Client: My target is a bacterial Mur ligase C-terminal domain-containing protein: MPHRIEFAGEKGEVKFYDDSKGTNVDAVLRALQTFSSPVILLLGGRDKDGNFEALKPLLSEKTKQAILFGEARERIEPQISQSVPISKEATLKAAIQTAYRIAKPGDIVLLSPGCASFDEFSNYKERGNFFKEEVKNL

The starting nanobody is: QVQLQESGGGLVQAGGSLRLSCAASGNISNIDFMGWYRQAPGKEREFVAGIEDGDTGYADSVKGRFTISRDNAKNTVYLQMNSLKPEDTAVYYCAALDDLTVLQYWGQGTQVTVSS

In silico complex, binder last:
Amino acid sequence: MPHRIEFAGEKGEVKFYDDSKGTNVDAVLRALQTFSSPVILLLGGRDKDGNFEALKPLLSEKTKQAILFGEARERIEPQISQSVPISKEATLKAAIQTAYRIAKPGDIVLLSPGCASFDEFSNYKERGNFFKEEVKNL
Amino acid sequence: QVQLQESGGGLVQAGGSLRLSCAASGNISNIDFMGWYRQAPGKEREFVAGIEDGDTGYADSVKGRFTISRDNAKNTVYLQMNSLKPEDTAVYYCAALDDLTVLQYWGQGTQVTVSS
Repeated sequence: MPHRIEFAGEKGEVKFYDDSKGTNVDAVLRALQTFSSPVILLLGGRDKDGNFEALKPLLSEKTKQAILFGEARERIEPQISQSVPISKEATLKAAIQTAYRIAKPGDIVLLSPGCASFDEFSNYKERGNFFKEEVKNL
Repeated sequence: QVQLQESGGGLVQAGGSLRLSCAASGNISNIDFMGWYRQAPGKEREFVAGIEDGDTGYADSVKGRFTISRDNAKNTVYLQMNSLKPEDTAVYYCAALDDLTVLQYWGQGTQVTVSS
């Protein structure tokens, strides 16, 4: 399914997945449960008053790093920072670049934003297509 | 298939208001994103406003002047356009995105003309 945990490419034995349709916290929970390898999670956009504390058990279990991006990053950070190492970036582009820099062979980079796309994009399809294109250019 | 029917365009003086409507019909059970784009003569189509998973977004050029809303019972999205300027003159298109197929559907467009 496009933008629903869609394989977006592989670089340096790091696999990238596009879950841009994941515009709420419940979708992020489901996406994280899909993977057994260490996950670098891209989380952010425009917050819809999400309860990101609900992610804490899966973040501590499965997530190597959370990279918070966009408008929501400052509101998300205090909810989860005890459970996972945090990086913050102003944009999705910067978040993708940071994810690639810290990734090791076998890692998963997962865009599952938990947020609306309107701070940088017109809809989730545009956000997902942007992610896939940036991965190609890494 | 999804059909989108726009209405509410017309001619208005600068500083005036218009309200656009877009009714969606057909296979709409998987439609979440609905929004408005516009195209002025000689320019590319640009995003104006959208609703996605209950949240709203606006282009910087219209923020504070335009308001998007949705009546789920009628499957209709509205664009209230206040404090209109001549640069708002364009054909306004309704758009809808199907979550399963990822196809974006377009209305026929409605002309908005703002005279100075």

How does it sit?

Consultant: The structures are computed, and every effect described comes from a model's assessment of the interface rather than a measurement. Binder F33 and framework F47 rest against target F118. In CDR2, E52 hydrogen-bonds to target S117 and the Y124 backbone, while binder D53 and D55 form salt bridges with target K48 and R46, respectively. CDR3 meets target M1, P2, K21 and the helical Y124 and K125.

Client: The first round makes F33→Y and D53→T. Binder F33 touches target F118 and N123; D53 engages target T23 and K48. What happens?

Consultant: Predicted binding is weaker. Y33 adds a hydrogen bond to the target's S122 backbone, but T53 has no stable partner and binder E52 loses two hydrogen bonds. Those CDR2 losses probably outweigh the addition.

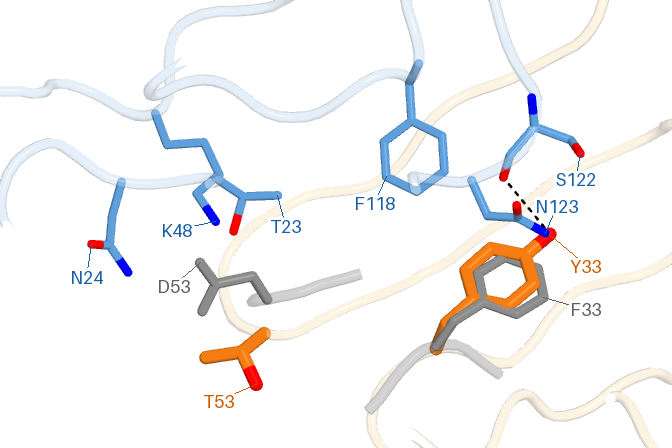
F33→Y and D53→T near target T23, K48 and S122, with old side chains gray, new ones orange and target residues blue. In every panel, a dashed line is a polar contact in that particular model; a bond that most other predictions lack is treated as absent in the text.

Client: What about D55→S with L97→F? D55 contacts target R46, K48 and A116, and L97 lies against target Y124 and K125.

Consultant: That gives a large predicted loss. The nanobody cannot be placed reliably, so contacts offer no explanation.

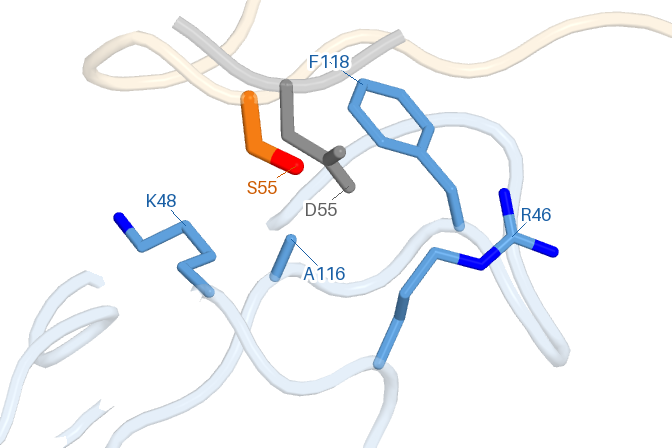
D55→S beside target R46, K48 and A116.

Client: And F33→Y with L97→I, replacing the residues against target F118/N123 and Y124/K125?

Consultant: The pair is predicted to improve binding and becomes the baseline, on which later substitutions build. Y33 again bonds to the target's S122 backbone, and I97 meets target N123 and K125. Binder D32 gains a salt bridge to target K21, and binder Y37 a hydrogen bond to target N123. Tyrosine plausibly adds a polar anchor while preserving ring packing, though neither substitution is isolated.

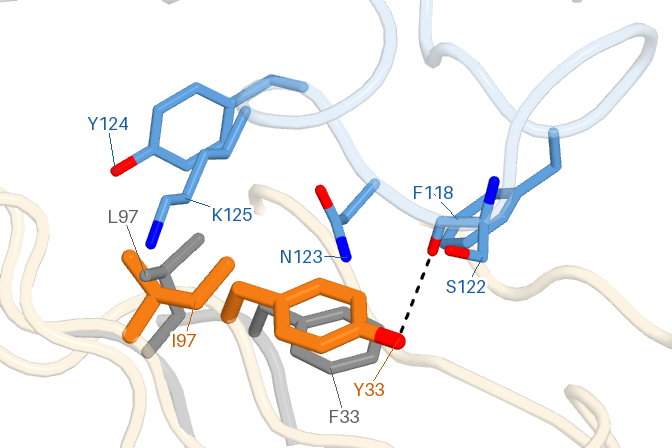
F33→Y and L97→I with target F118 and S122 through K125.

Client: Next come G54→S and V102→Y. G54 has no lasting contact; V102 touches target P2 and K125, bonding to the latter through its backbone.

Consultant: Predicted binding is much weaker. S54 stays unengaged, while Y102 meets target M1, P2 and Y124 but loses K125. Binder E52 and D53 also shed contacts, suggesting that the bulky ring shifts the nanobody.

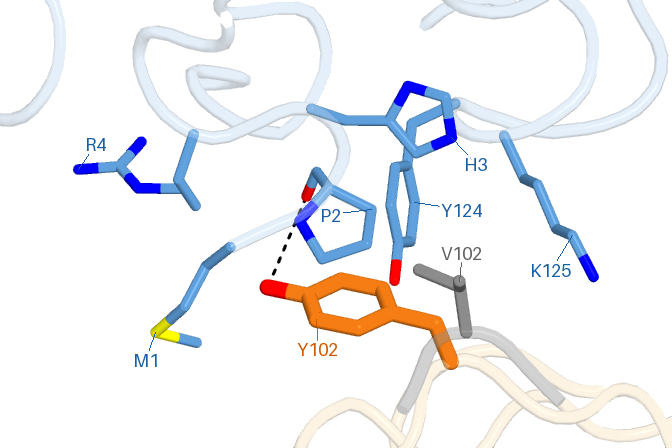
V102→Y among target M1, P2, Y124 and K125.

Client: How do D55→T and D99→S fare? D55 now touches target K48 and A116; D99 pairs with target K21 and hydrogen-bonds to Y124.

Consultant: They bring a predicted gain, and both are kept. T55 rests against target R46 and A116, the S99 backbone bonds to target R4, and binder D32 takes over bonding to target Y124. These contacts may compensate for the salt bridges lost at binder positions 53 and 99.

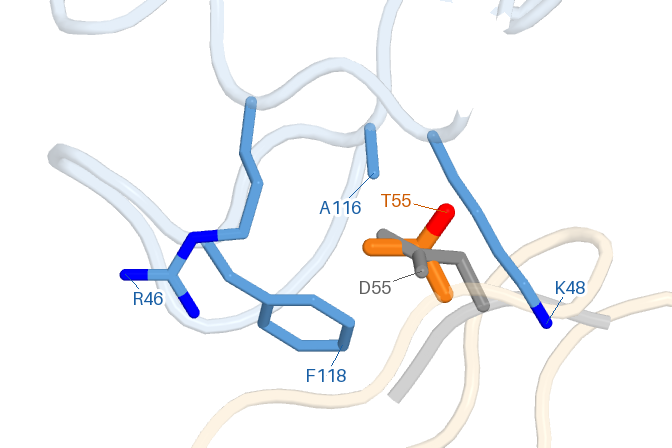
D55→T beside target R46, K48 and A116.

Client: What of L103→V and Q104→M? L103 has no steady partner, and Q104 grazes target N123 and K125.

Consultant: Predicted binding is stronger, so both join the baseline. V103 remains unengaged, M104 only brushes target N123, and binder Y37 loses a hydrogen bond to target S122. The contacts do not explain this gain.

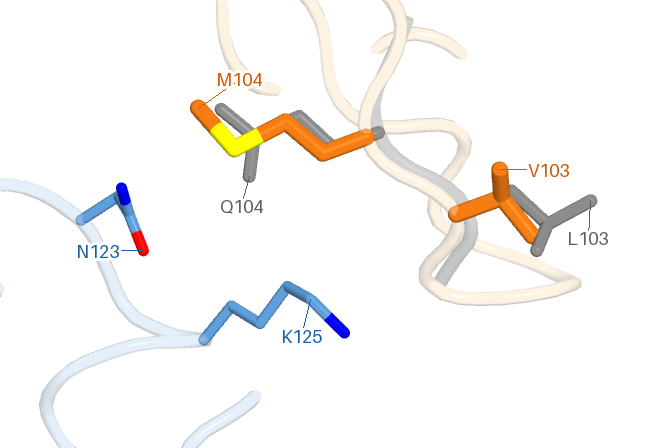
L103→V and Q104→M near target N123 and K125.

Client: Then G50→S and L100→E? G50 lightly touches target F118, and L100 skims target M1 and R4.

Consultant: These are predicted to impair binding severely. No dependable pose emerges; position 50 may lack room for a side chain, but either substitution could be responsible.

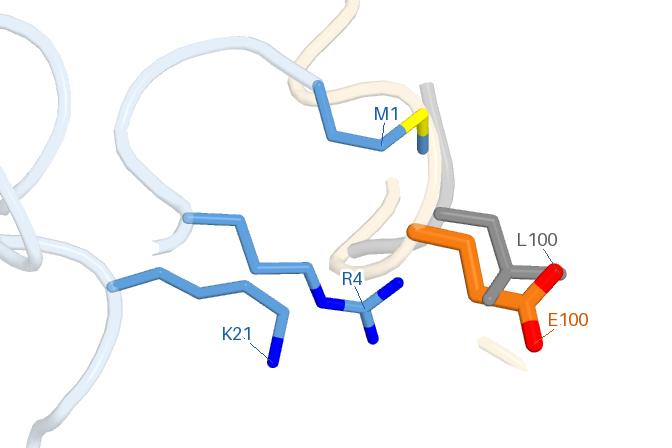
L100→E laid onto the earlier design's pose, near target M1, R4 and K21.

Client: This round has G57→S and T101→K. G57 brushes target R46 and F118, while T101 grazes target M1 and P2.

Consultant: The predicted loss is large. S57 bonds to target R46 and contacts F118, and K101 skims target P2. However, binder T56 loses its backbone bond to R46, and binder Y33 and Y37 lose packing against target S122. The new contacts may displace more useful ones.

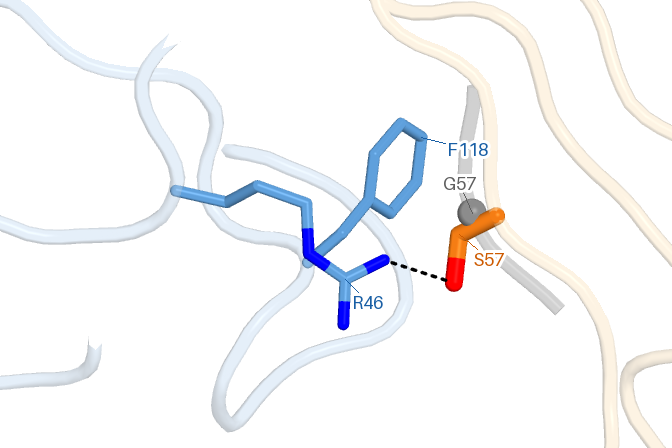
G57→S with target R46 and F118.

Client: And G50→P with V102→G? G50 borders target F118, and V102 sits against target P2 and K125.

Consultant: Binding is predicted to be far weaker. P50 packs against F118, and G102 keeps the backbone bond to K125 but loses valine's packing. Binder D32 also leaves target Y124. Lost packing or proline's rigid backbone could be the cause, despite new salt bridges to target K48.

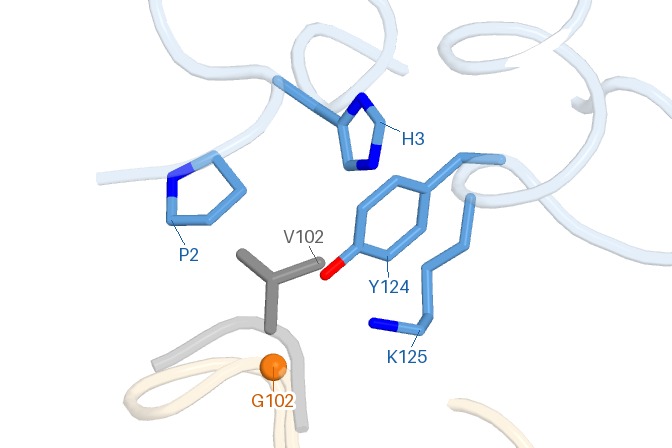
V102→G near target P2 and K125.

Client: What do I97→V and T101→S do? I97 now rests on target N123 and Y124; T101 skims target M1 and P2.

Consultant: They are predicted to impair binding. V97 hardly reaches Y124, S101 only grazes P2, and binder V102 loses its bond to target K125. Valine may be too short at position 97 to keep CDR3 seated.

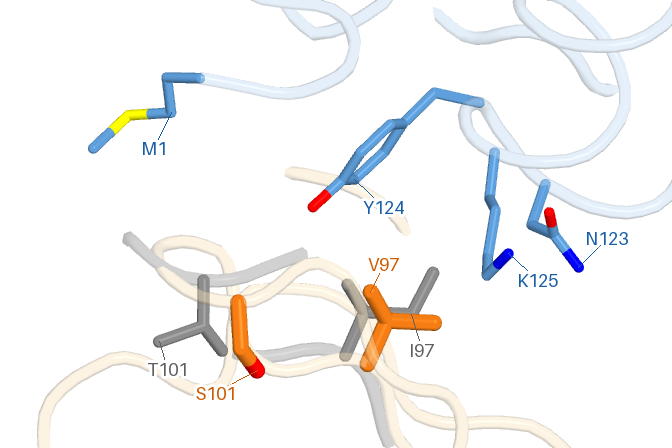
I97→V and T101→S with target M1, N123, Y124 and K125.

Client: How about Y58→S and D98→E? The old residues just reach target R46 and Y124, respectively.

Consultant: Predicted binding is essentially unchanged, and the baseline stays. Neither replacement holds a contact, suggesting that these side chains are peripheral.

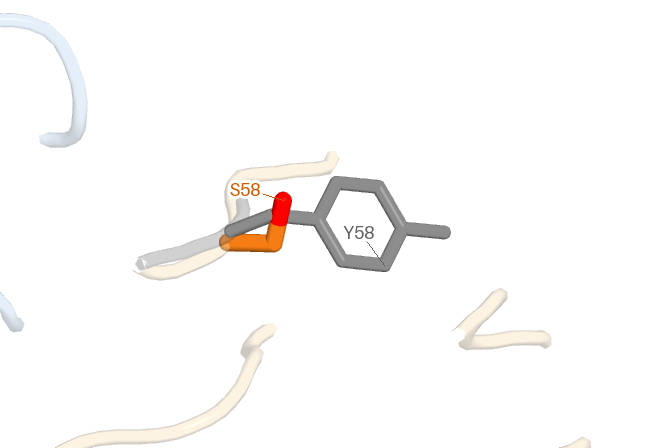
Y58→S, with no target residue close enough to draw.

Client: Now T55→I and I97→Y, where T55 contacts target R46 and A116, and I97 target N123 and Y124?

Consultant: A large predicted loss follows. I55 additionally touches target D47 and K48, while Y97 meets target Y124 and K125. Binder V102 loses its hold on K125, so the ring may crowd it out. That would fit the L97→F round, though both rounds also alter position 55.

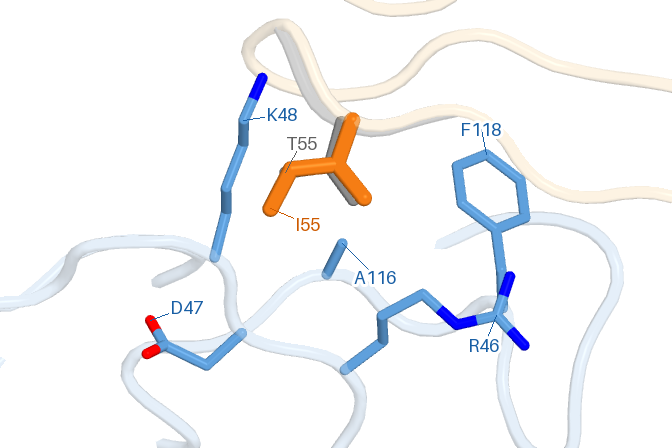
T55→I beside target R46, D47, K48 and A116.

Client: What about Y33→I and G57→F? Y33 contacts target F118, S122 and N123; G57 brushes target R46 and F118.

Consultant: Predicted binding weakens sharply, with no reliable placement to inspect. Losing tyrosine's ring and hydroxyl could matter, as could added bulk at position 57.

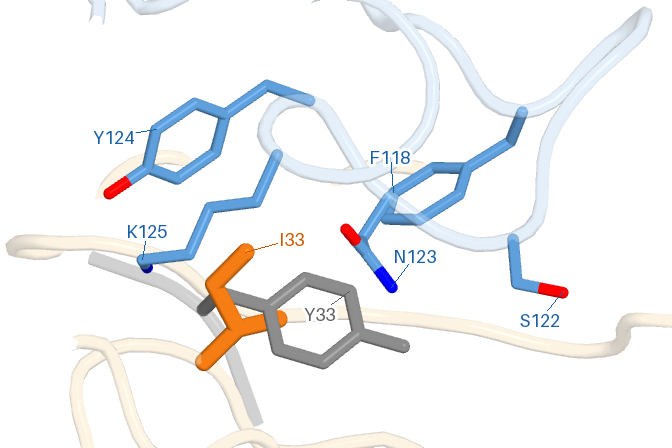
Y33→I near target F118, S122 and N123.

Client: Suppose G57→F comes with D98→E instead, replacing light contacts with target R46, F118 and Y124?

Consultant: Again the predicted loss is large. F57 lies against target K48, A116 and F118, E98 is unengaged, and binder Y33 loses target S122 and N123. Since D98→E appears tolerated alongside Y58→S, crowding by F57 is the likelier cause.

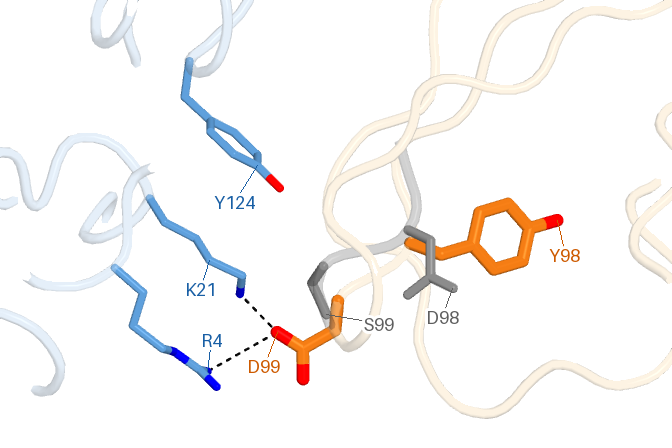
G57→F among target R46, K48, A116 and F118.

Client: And E52→F with D53→N? E52 hydrogen-bonds to target S117 and Y124 amid extensive packing; D53 bonds to target T23 and N24.

Consultant: Together they are predicted to impair binding greatly, and no trustworthy pose results. Phenylalanine cannot reproduce glutamate's hydrogen bonds, a plausible explanation, although N53 may contribute.

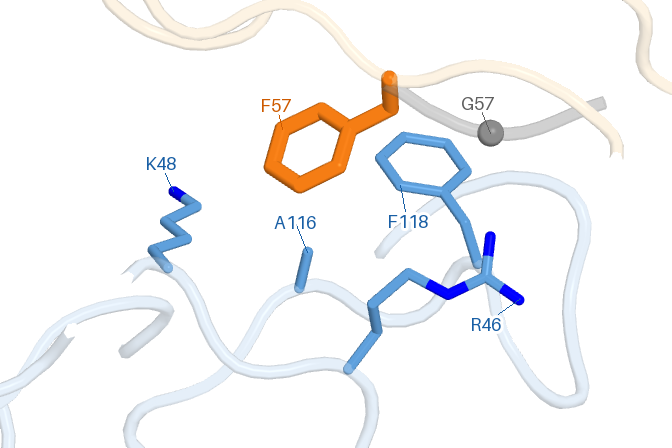
G57→F near target A116 and F118.



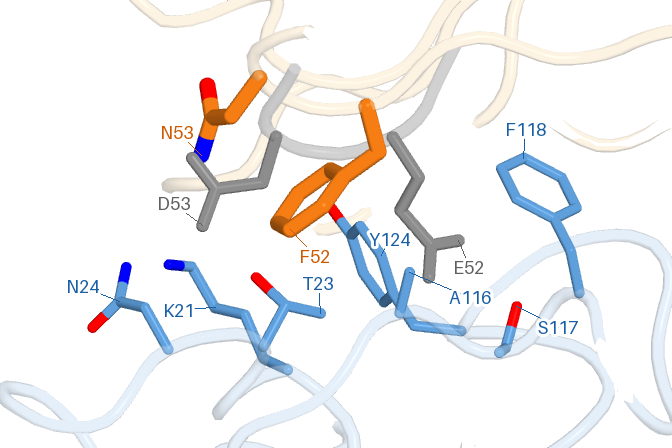
E52→F and D53→N laid onto the earlier design's pose, near target T23, N24, S117 and Y124.

Client: Which design is best overall?

Consultant: The one carrying F33→Y, D55→T, L97→I, D99→S, L103→V and Q104→M. Its modelled interface is confident, and its predicted binding is far stronger than at the start: QVQLQESGGGLVQAGGSLRLSCAASGNISNIDYMGWYRQAPGKEREFVAGIEDGTTGYADSVKGRFTISRDNAKNTVYLQMNSLKPEDTAVYYCAAIDSLTVVMYWGQGTQVTVSS

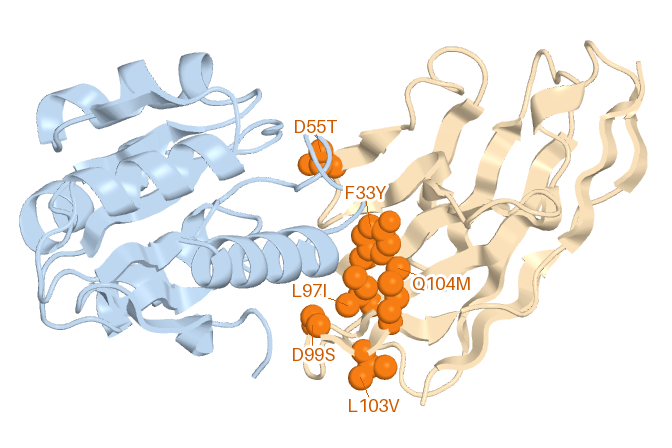
The final complex, with the target pale blue, the binder pale orange and side chains that differ from the start as orange spheres.

Client: So what does this target want from a binder?

Consultant: The predictions favor aromatic binder residues Y33, Y37 and F47 around target F118, S122 and N123. They also favor well-placed carboxylates: D32 for target K21 and Y124, E52 for target S117 and the Y124 backbone, and D53 for target T23 and N24. Binder T55 and the T56 backbone suit target R46, while the branched aliphatic I97 and V102 suit the stretch from target N123 to K125.

Because substitutions come in pairs, individual preferences remain inferences. Still, the predictions favor keeping glycine at binder positions 50 and 57, and avoiding aromatic rings or shorter side chains at 97 and 102.